Mutations in a minibinder against a Knr4/Smi1-like domain-containing protein

The target was a Knr4/Smi1-like domain-containing protein from Bacteroidota.

Target sequence: MPWAFIYLRSVAIKELVNAIGQKHRYPGIIIHPPATQKEIADFEERIGFELPAEFREFYFICNGFECTEDIFTIFSLATIQDYAKNYGSNWYNFADYMIASETWTLRQKADNRYEIFYEDGKQEVILSASLHEFLAHFLQGDVFDEGGLHHWYMQKLNAL

Starting binder sequence: PGSPEFKAALHKLYGAMLAYLENPDSMTKDELRKKLYEIIDSFDLPEEDKEFARKLVERFLARI

Structure prediction before any mutation:
């Protein structure tokens, strides 16, 4: 559905989160309350860099969410910190599928740029510099359906 | 991947993984691997899908 991709790129992150919540009402989704300004500031101090604007926007909408059907989680800020092996790194796992069986990682780059990558056990595959695009793919096809995160990874992998 | 049978297999794997994390002393990682592989084999899946599911199991075991 080409018009669906165009539409999803034009909507705000809040609308993407709401649509994800509606799509995953059954069997269930837990969308956590918004992070506070203090929680975001404390997180940024702990990791040593400011959250990219789209991530900050997302966490002010919700402090992560957990989908039952797709076994997919975007971590709360506290959980990101709990799972971090080394503070002061320029990268952090912010989402997973089936308990770290698949992980998605935010990496800070020079000049306030960032990237989202997926680790397939042998290499890192850069997916996007946009959390908005990440969420749109999850809304489109969850993890394994057409247009979802796995299909997106395969497209990126095959383009290498 | 993405078939209903594949998703059912992954949900059963998830349940077994959660049970182990709640009681890690219940079995060794090698015993868990065998149990998870048996779960995969219990589903009517193409071998390609079984191989992918086994990769997910190995990633889980390596990261815990």
């Amino acid at each position: 559905m080409p018009w669906a991709f165009i539409y999803l790129r034009s909507v705000a992150i809040k609308e993407l989160v709401n649509a994800i919540g509606q799509k995953h009402r059954y069997p269930g989704i837990i969308i956590h309350p918004p992070a506070t300004q203090k929680e975001i500031a404390d997180f940024e101090e702990r990791i040593g860099f400011e959250l990219p604007a789209e991530f900050r926007e997302f966490y002010f909408i919700c402090n992560g969410f957990e989908c039952t059907e797709d076994i997919f989680t975007i971590f709360s800020l506290a959980t990101i910190q709990d799972y971090a092996k080394n503070y002061g790194s320029n990268w952090y796992n912010f989402a997973d599928y089936m308990i770290a069986s698949e992980t998605w990682t935010l990496r800070q780059k020079a000049d306030n740029r960032y990237e989202i990558f997926y680790e397939d056990g042998k290499q890192e595959v850069i997916l996007s510099a946009s959390l908005h695009e990440f969420l749109a793919h999850f809304l489109q096809g969850d993890v394994f359906d057409e247009g979802g995160l796995h299909h997106w990874y395969m497209q990126k992998l095959n383009a290498l | 991947p993405g078939s209903p049978e594949f998703k059912a297999a992954l949900h059963k794997l998830y349940g077994a993984m959660l049970a182990y994390l709640e009681n890690p002393d219940s079995m060794t990682k090698d015993e868990l691997r065998k149990k998870l592989y048996e779960i995969i084999d219990s589903f009517d899946l193409p071998e390609e899908d079984k191989e992918f599911a086994r990769k997910l199991v190995e990633r889980f075991l390596a990261r815990i």

All structures and binding outcomes described here were predicted by computation, and none was measured.

1. The first candidate carried M17F in binder helix 1, and its predicted affinity was lower than that of the starting sequence. Methionine and phenylalanine both lay against target M98. The unchanged contact did not explain the loss, although a rigid ring may have fitted less comfortably than a flexible chain. The starting sequence remained the parent sequence.

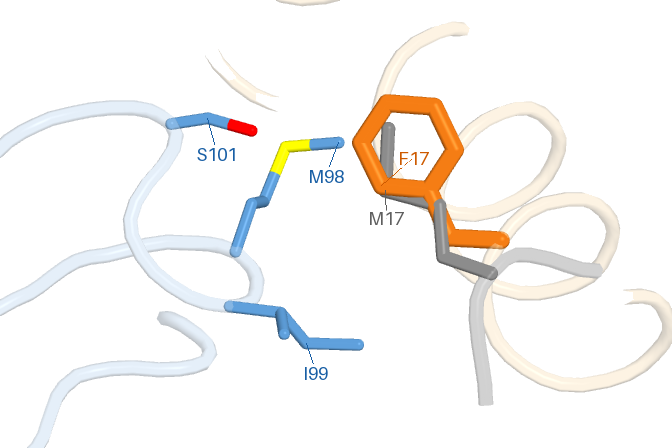
Binder mutation M17F near target M98, I99 and S101, with the old side chain in gray, the new one in orange and target residues in blue. Only one of the repeated predictions is pictured each time, with dashes for its possible hydrogen bonds; a bond that most other predictions lack is treated as absent in the text.

2. Y14A, also in helix 1, had a negative predicted effect and was dropped. The tyrosine had covered target I71, M98 and I99, a hydrophobic patch that alanine's methyl group was presumably too small to span. The candidate's placement on the target was too uncertain for its contacts to be described.

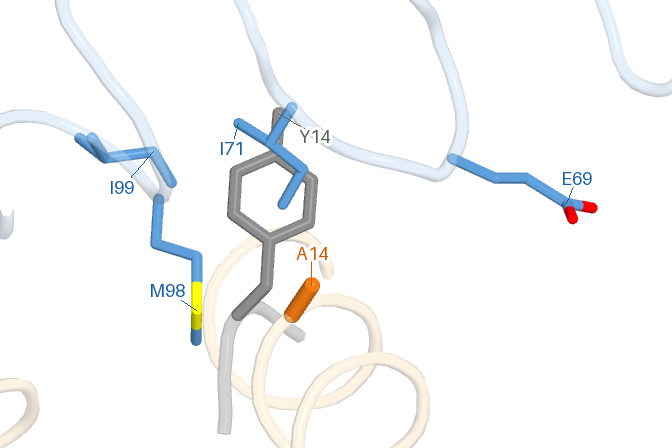
Binder mutation Y14A with target E69, I71, M98 and I99.

3. Combining F6Y and H11S in helix 1 with L56A and F60M in helix 3 gave a much lower predicted affinity. In the parent sequence, F6 had touched target F144, and H11 had rested on target E69 and I71 while hydrogen-bonding to the E69 backbone. Binder L56 and F60 had met the target loop running from M98 toward E102. No dependable complex emerged, no single mutation could be blamed, and all four were discarded.

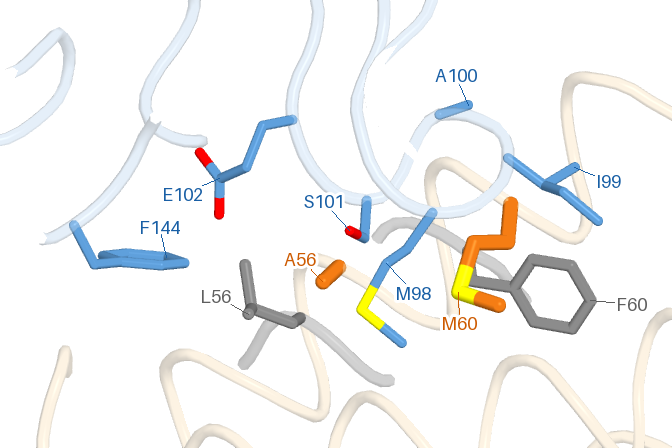
Binder mutations L56A and F60M with target M98, I99, A100, S101, E102 and F144.

4. With M17K, predicted affinity fell. The lysine exchanged methionine's packing against target M98 for hydrogen bonds to the M98 backbone and target S101. Elsewhere, binder Y14 gained a hydrogen bond to target D70, while binder L56 lost touch with M98. The new bonds apparently did not repay the lost nonpolar contact and the cost of drawing a charge out of water, and methionine stayed.

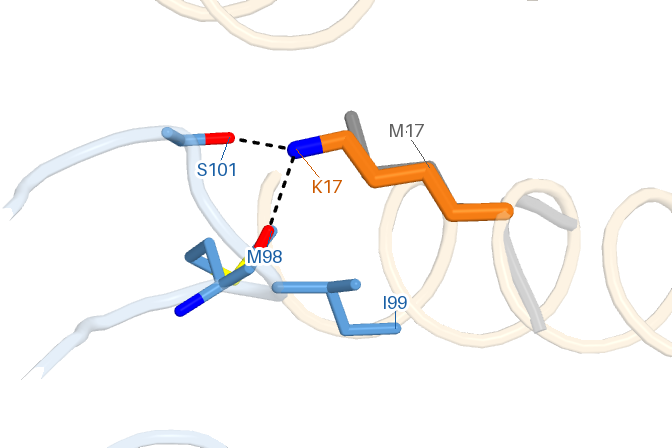
Binder mutation M17K with target M98, I99 and S101.

5. The next candidate joined Y14A and M17K to A53L and R63K in helix 3, with a strongly negative predicted effect. It could not be placed reliably on the target. Binder A53 had made no consistent contact, whereas R63 had hydrogen-bonded to target T103 and the backbone of target A100. The first two mutations had each been unfavorable alone, so the result said little about the other two. The parent sequence was unchanged.

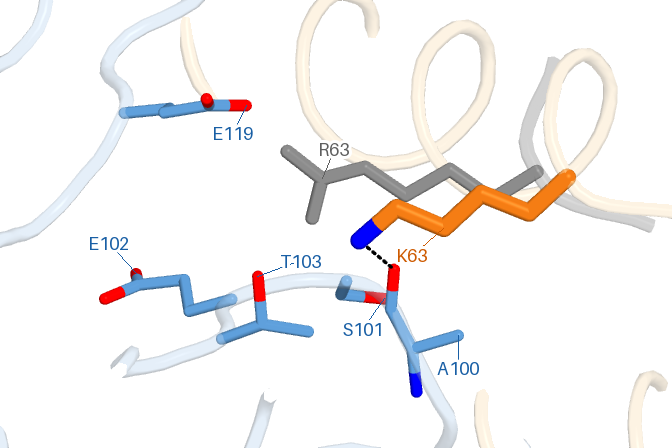
Binder mutation R63K with target A100, S101, E102, T103 and E119.

6. R63Y, near the end of helix 3, raised the predicted affinity. Tyrosine gave up arginine's hydrogen bonds to target A100 and T103, kept the packing against A100 and reached target I99 as well. In this setting, an aromatic face on two nonpolar residues seemed to outweigh polar bonds for which water could compete. This candidate became the parent sequence.

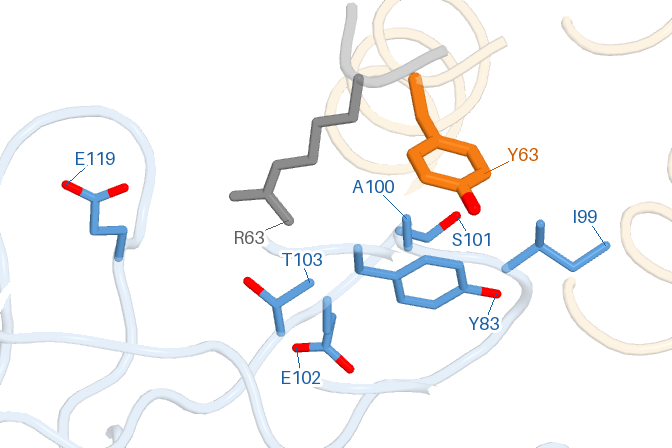
Binder mutation R63Y with target Y83, I99, A100, S101, E102, T103 and E119.

7. Predicted affinity was far lower for F60W, which was not kept. The phenylalanine in helix 3 had sat against target I99, and the tryptophan candidate yielded no trustworthy binding arrangement. The larger indole may have crowded the target loop or the binder's own helices.

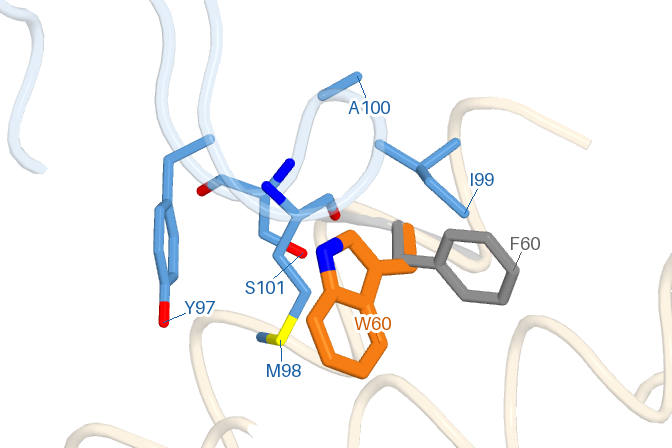
Binder mutation F60W, laid onto the parent sequence's pose, with target Y97, M98, I99, A100 and S101.

8. P1I, F6L, F52A and L56S together had a large negative predicted effect. Binder P1, in the N-terminal loop, and F52, in helix 3, had both touched target F144 and H150, and binder F6 had also met F144. Binder L56 had lain across target M98, S101 and E102. Shrinking three hydrophobic side chains at once plausibly removed too much buried surface, but the pose was uncertain and the individual effects were inseparable. None was retained.

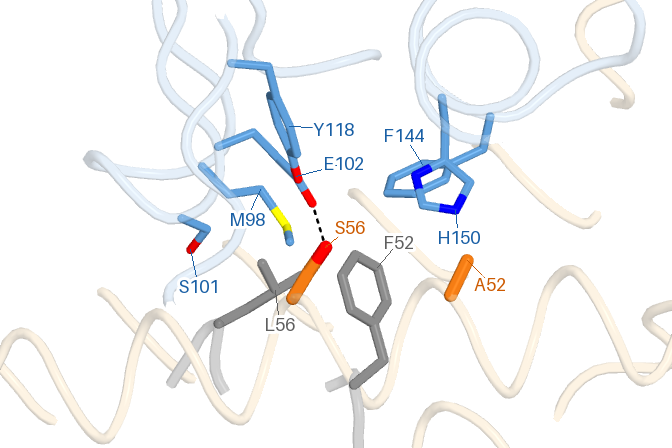
Binder mutations L56S and F52A with target M98, S101, E102, Y118, F144 and H150.

9. Y14A was tried on the parent sequence carrying Y63, and predicted affinity dropped sharply. Alanine still touched target I71 but no longer reached target M98 or I99. Binder L18 picked up I71, while binder H11 lost it and binder L56 lost M98. The tyrosine, which was kept, thus appeared both to cover the patch and to support neighboring contacts.

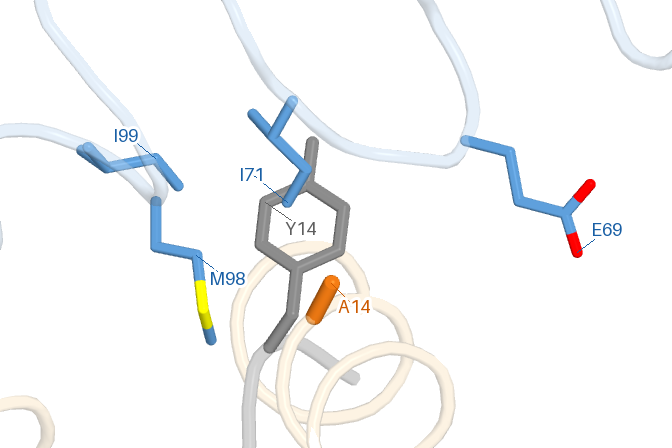
Binder mutation Y14A with target E69, I71, M98 and I99.

10. For Y14F, the predicted effect was strongly negative. Phenylalanine met target I71, M98 and I99 just as tyrosine had, so the contacts did not account for the result. The missing hydroxyl evidently mattered, but its role was unclear, since the hydrogen bond to target D70 seen in candidate 4 was not an established feature of the parent sequence. Tyrosine again stayed.

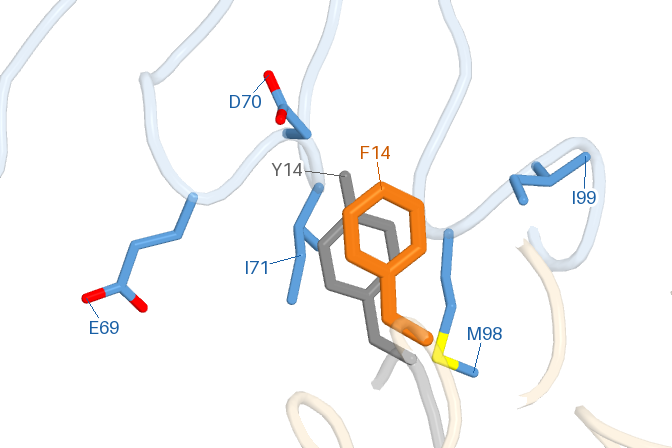
Binder mutation Y14F with target E69, D70, I71, M98 and I99.

11. L10N in helix 1 gave a higher predicted affinity. Leucine had packed against target Y97, M98 and F144. Asparagine let go of F144, stayed against the other two and added a hydrogen bond to Y97. A compact amide probably suited this spot by supplying a polar partner while preserving much of the packing. The mutation entered the parent sequence.

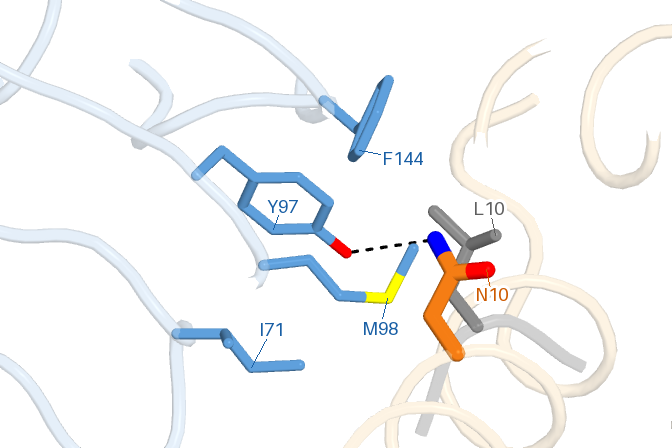
Binder mutation L10N with target I71, Y97, M98 and F144.

12. The predicted effect of F60I was negative. Isoleucine touched target M98 and S101 in addition to I99, and binder M17 also reached I99. However, binder L13 lost M98, binder L18 lost I99, and the backbone hydrogen bond between binder L56 and S101 disappeared. Taken with F60W, this suggested that phenylalanine's size and shape helped seat both helices on the target loop, and it was retained.

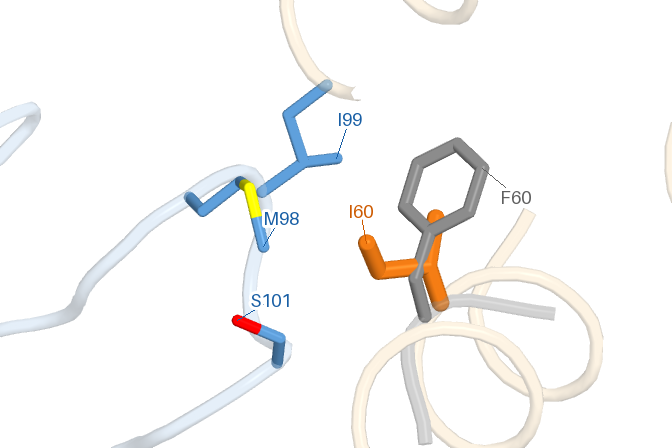
Binder mutation F60I with target M98, I99 and S101.

13. A candidate bearing P1M, F6W, F52W and the reversion Y63R had a positive predicted effect. Binder M1 touched target F144 and H150, where proline had by then touched only F144, and W6 kept the F144 contact. Binder W52 preserved packing on F144 and H150, extended to target Y153 and hydrogen-bonded to target E102, as an indole's broad face and NH group allow. Binder R63 regained its bond to the target A100 backbone. Elsewhere, binder R59 formed a salt bridge with E102, and binder N10 lost its packing on target Y97 but kept the hydrogen bond. Fuller coverage around F144 was a plausible cause, though no mutation could be credited alone. All four passed into the parent sequence.

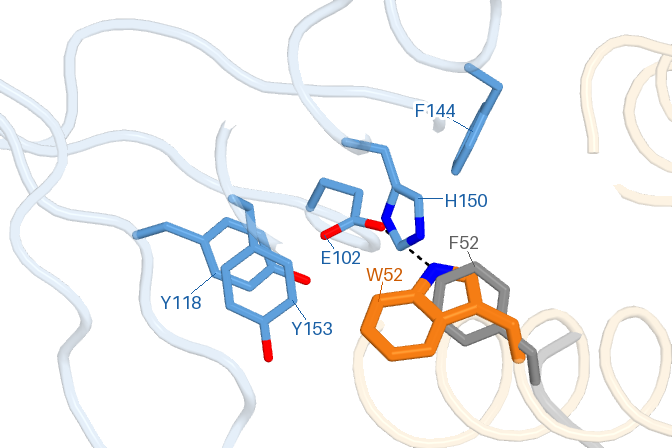
Binder mutation F52W with target E102, Y118, F144, H150 and Y153.

14. M1Q, N10Q, Y14L and R59Q were introduced together, and predicted affinity was much lower. They altered the binder's packing on target F144 and H150, its hydrogen bond to target Y97, its cover over target I71, M98 and I99, and a polar network around target E102, respectively. No credible pose was obtained. Earlier results made Y14L a suspect without proving it responsible, and the set was rejected.

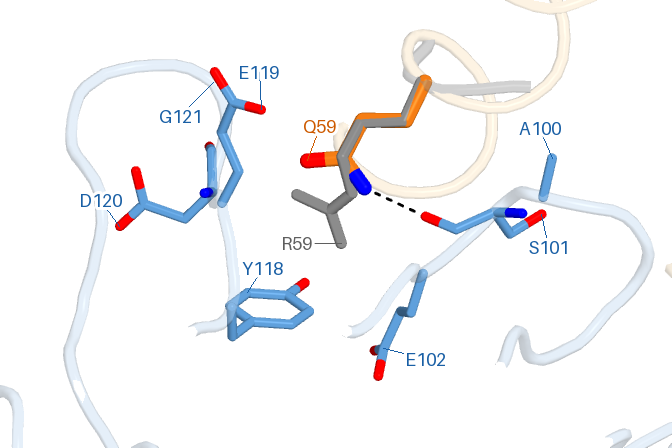
Binder mutation R59Q with target A100, S101, E102, Y118, E119, D120 and G121.

15. N10H lowered the predicted affinity greatly. Histidine kept the hydrogen bond to target Y97 and the contact with target M98, and added packing on Y97 and F144, but the salt bridge from binder R59 to target E102 was lost. A bond to Y97 was therefore not sufficient. The ring may have fitted less well than the smaller amide, although the contacts did not clearly explain so large a loss. Asparagine remained.

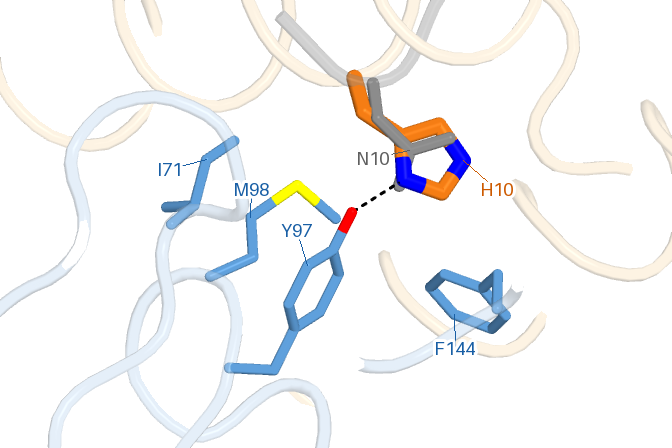
Binder mutation N10H with target I71, Y97, M98 and F144.

16. R59Q alone, in helix 3, left predicted affinity essentially unchanged. Glutamine kept the packing and backbone hydrogen bond at target S101, but lost arginine's salt bridge to target E102 and its bonds to target Y118 and the D120 backbone. Binder W52 also lost its bond to E102, while binder F60 and R63 gained contacts with target S101 and T103, respectively. The polar network thus seemed dispensable or readily compensated, and R59Q alone was unlikely to explain candidate 14. The parent sequence was kept.

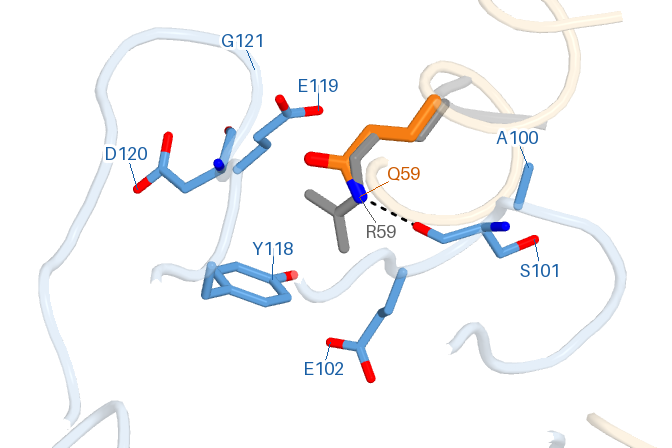
Binder mutation R59Q with target A100, S101, E102, Y118, E119, D120 and G121.

Candidate 13 was the best design overall, with a confidently modelled interface and a predicted affinity far higher than at the start. It carried P1M, F6W, L10N and F52W, with position 63 back at its original arginine.

Final binder sequence: MGSPEWKAANHKLYGAMLAYLENPDSMTKDELRKKLYEIIDSFDLPEEDKEWARKLVERFLARI

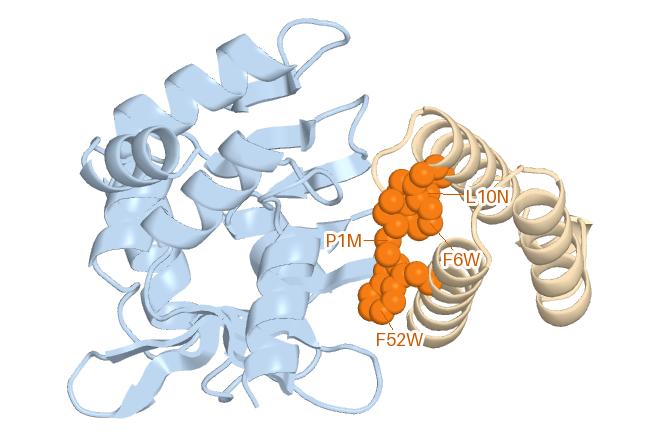
The whole final complex, with the target in pale blue, the binder in pale orange and side chains that differ from the start as orange spheres.

The predictions favored a binder that closely covered two largely nonpolar areas of this target. At the first, formed by target I71, M98 and I99, they preferred tyrosine at binder position 14, methionine at 17 and phenylalanine at 60, surrounded by binder leucines 13, 18, 21 and 56. At the second, formed by target F144, H150 and Y153, they favored methionine at binder position 1 and tryptophans at 6 and 52, though these were supported only as a group.

Among polar contacts, the predictions favored a small amide at binder position 10, hydrogen-bonded to target Y97. Binder position 59 accepted arginine or glutamine, and position 63 served as tyrosine or arginine in different backgrounds. The salt bridge from binder K7 to target D145 and the bond from binder H11 to the target E69 backbone persisted but were never tested alone. The predictions disfavored trimming Y14 even by its hydroxyl, placing lysine or phenylalanine at 17, histidine at 10, or tryptophan or isoleucine at 60, and shrinking several interface side chains at once. Additional contacts were no guarantee of higher predicted affinity, particularly when neighboring residues lost theirs.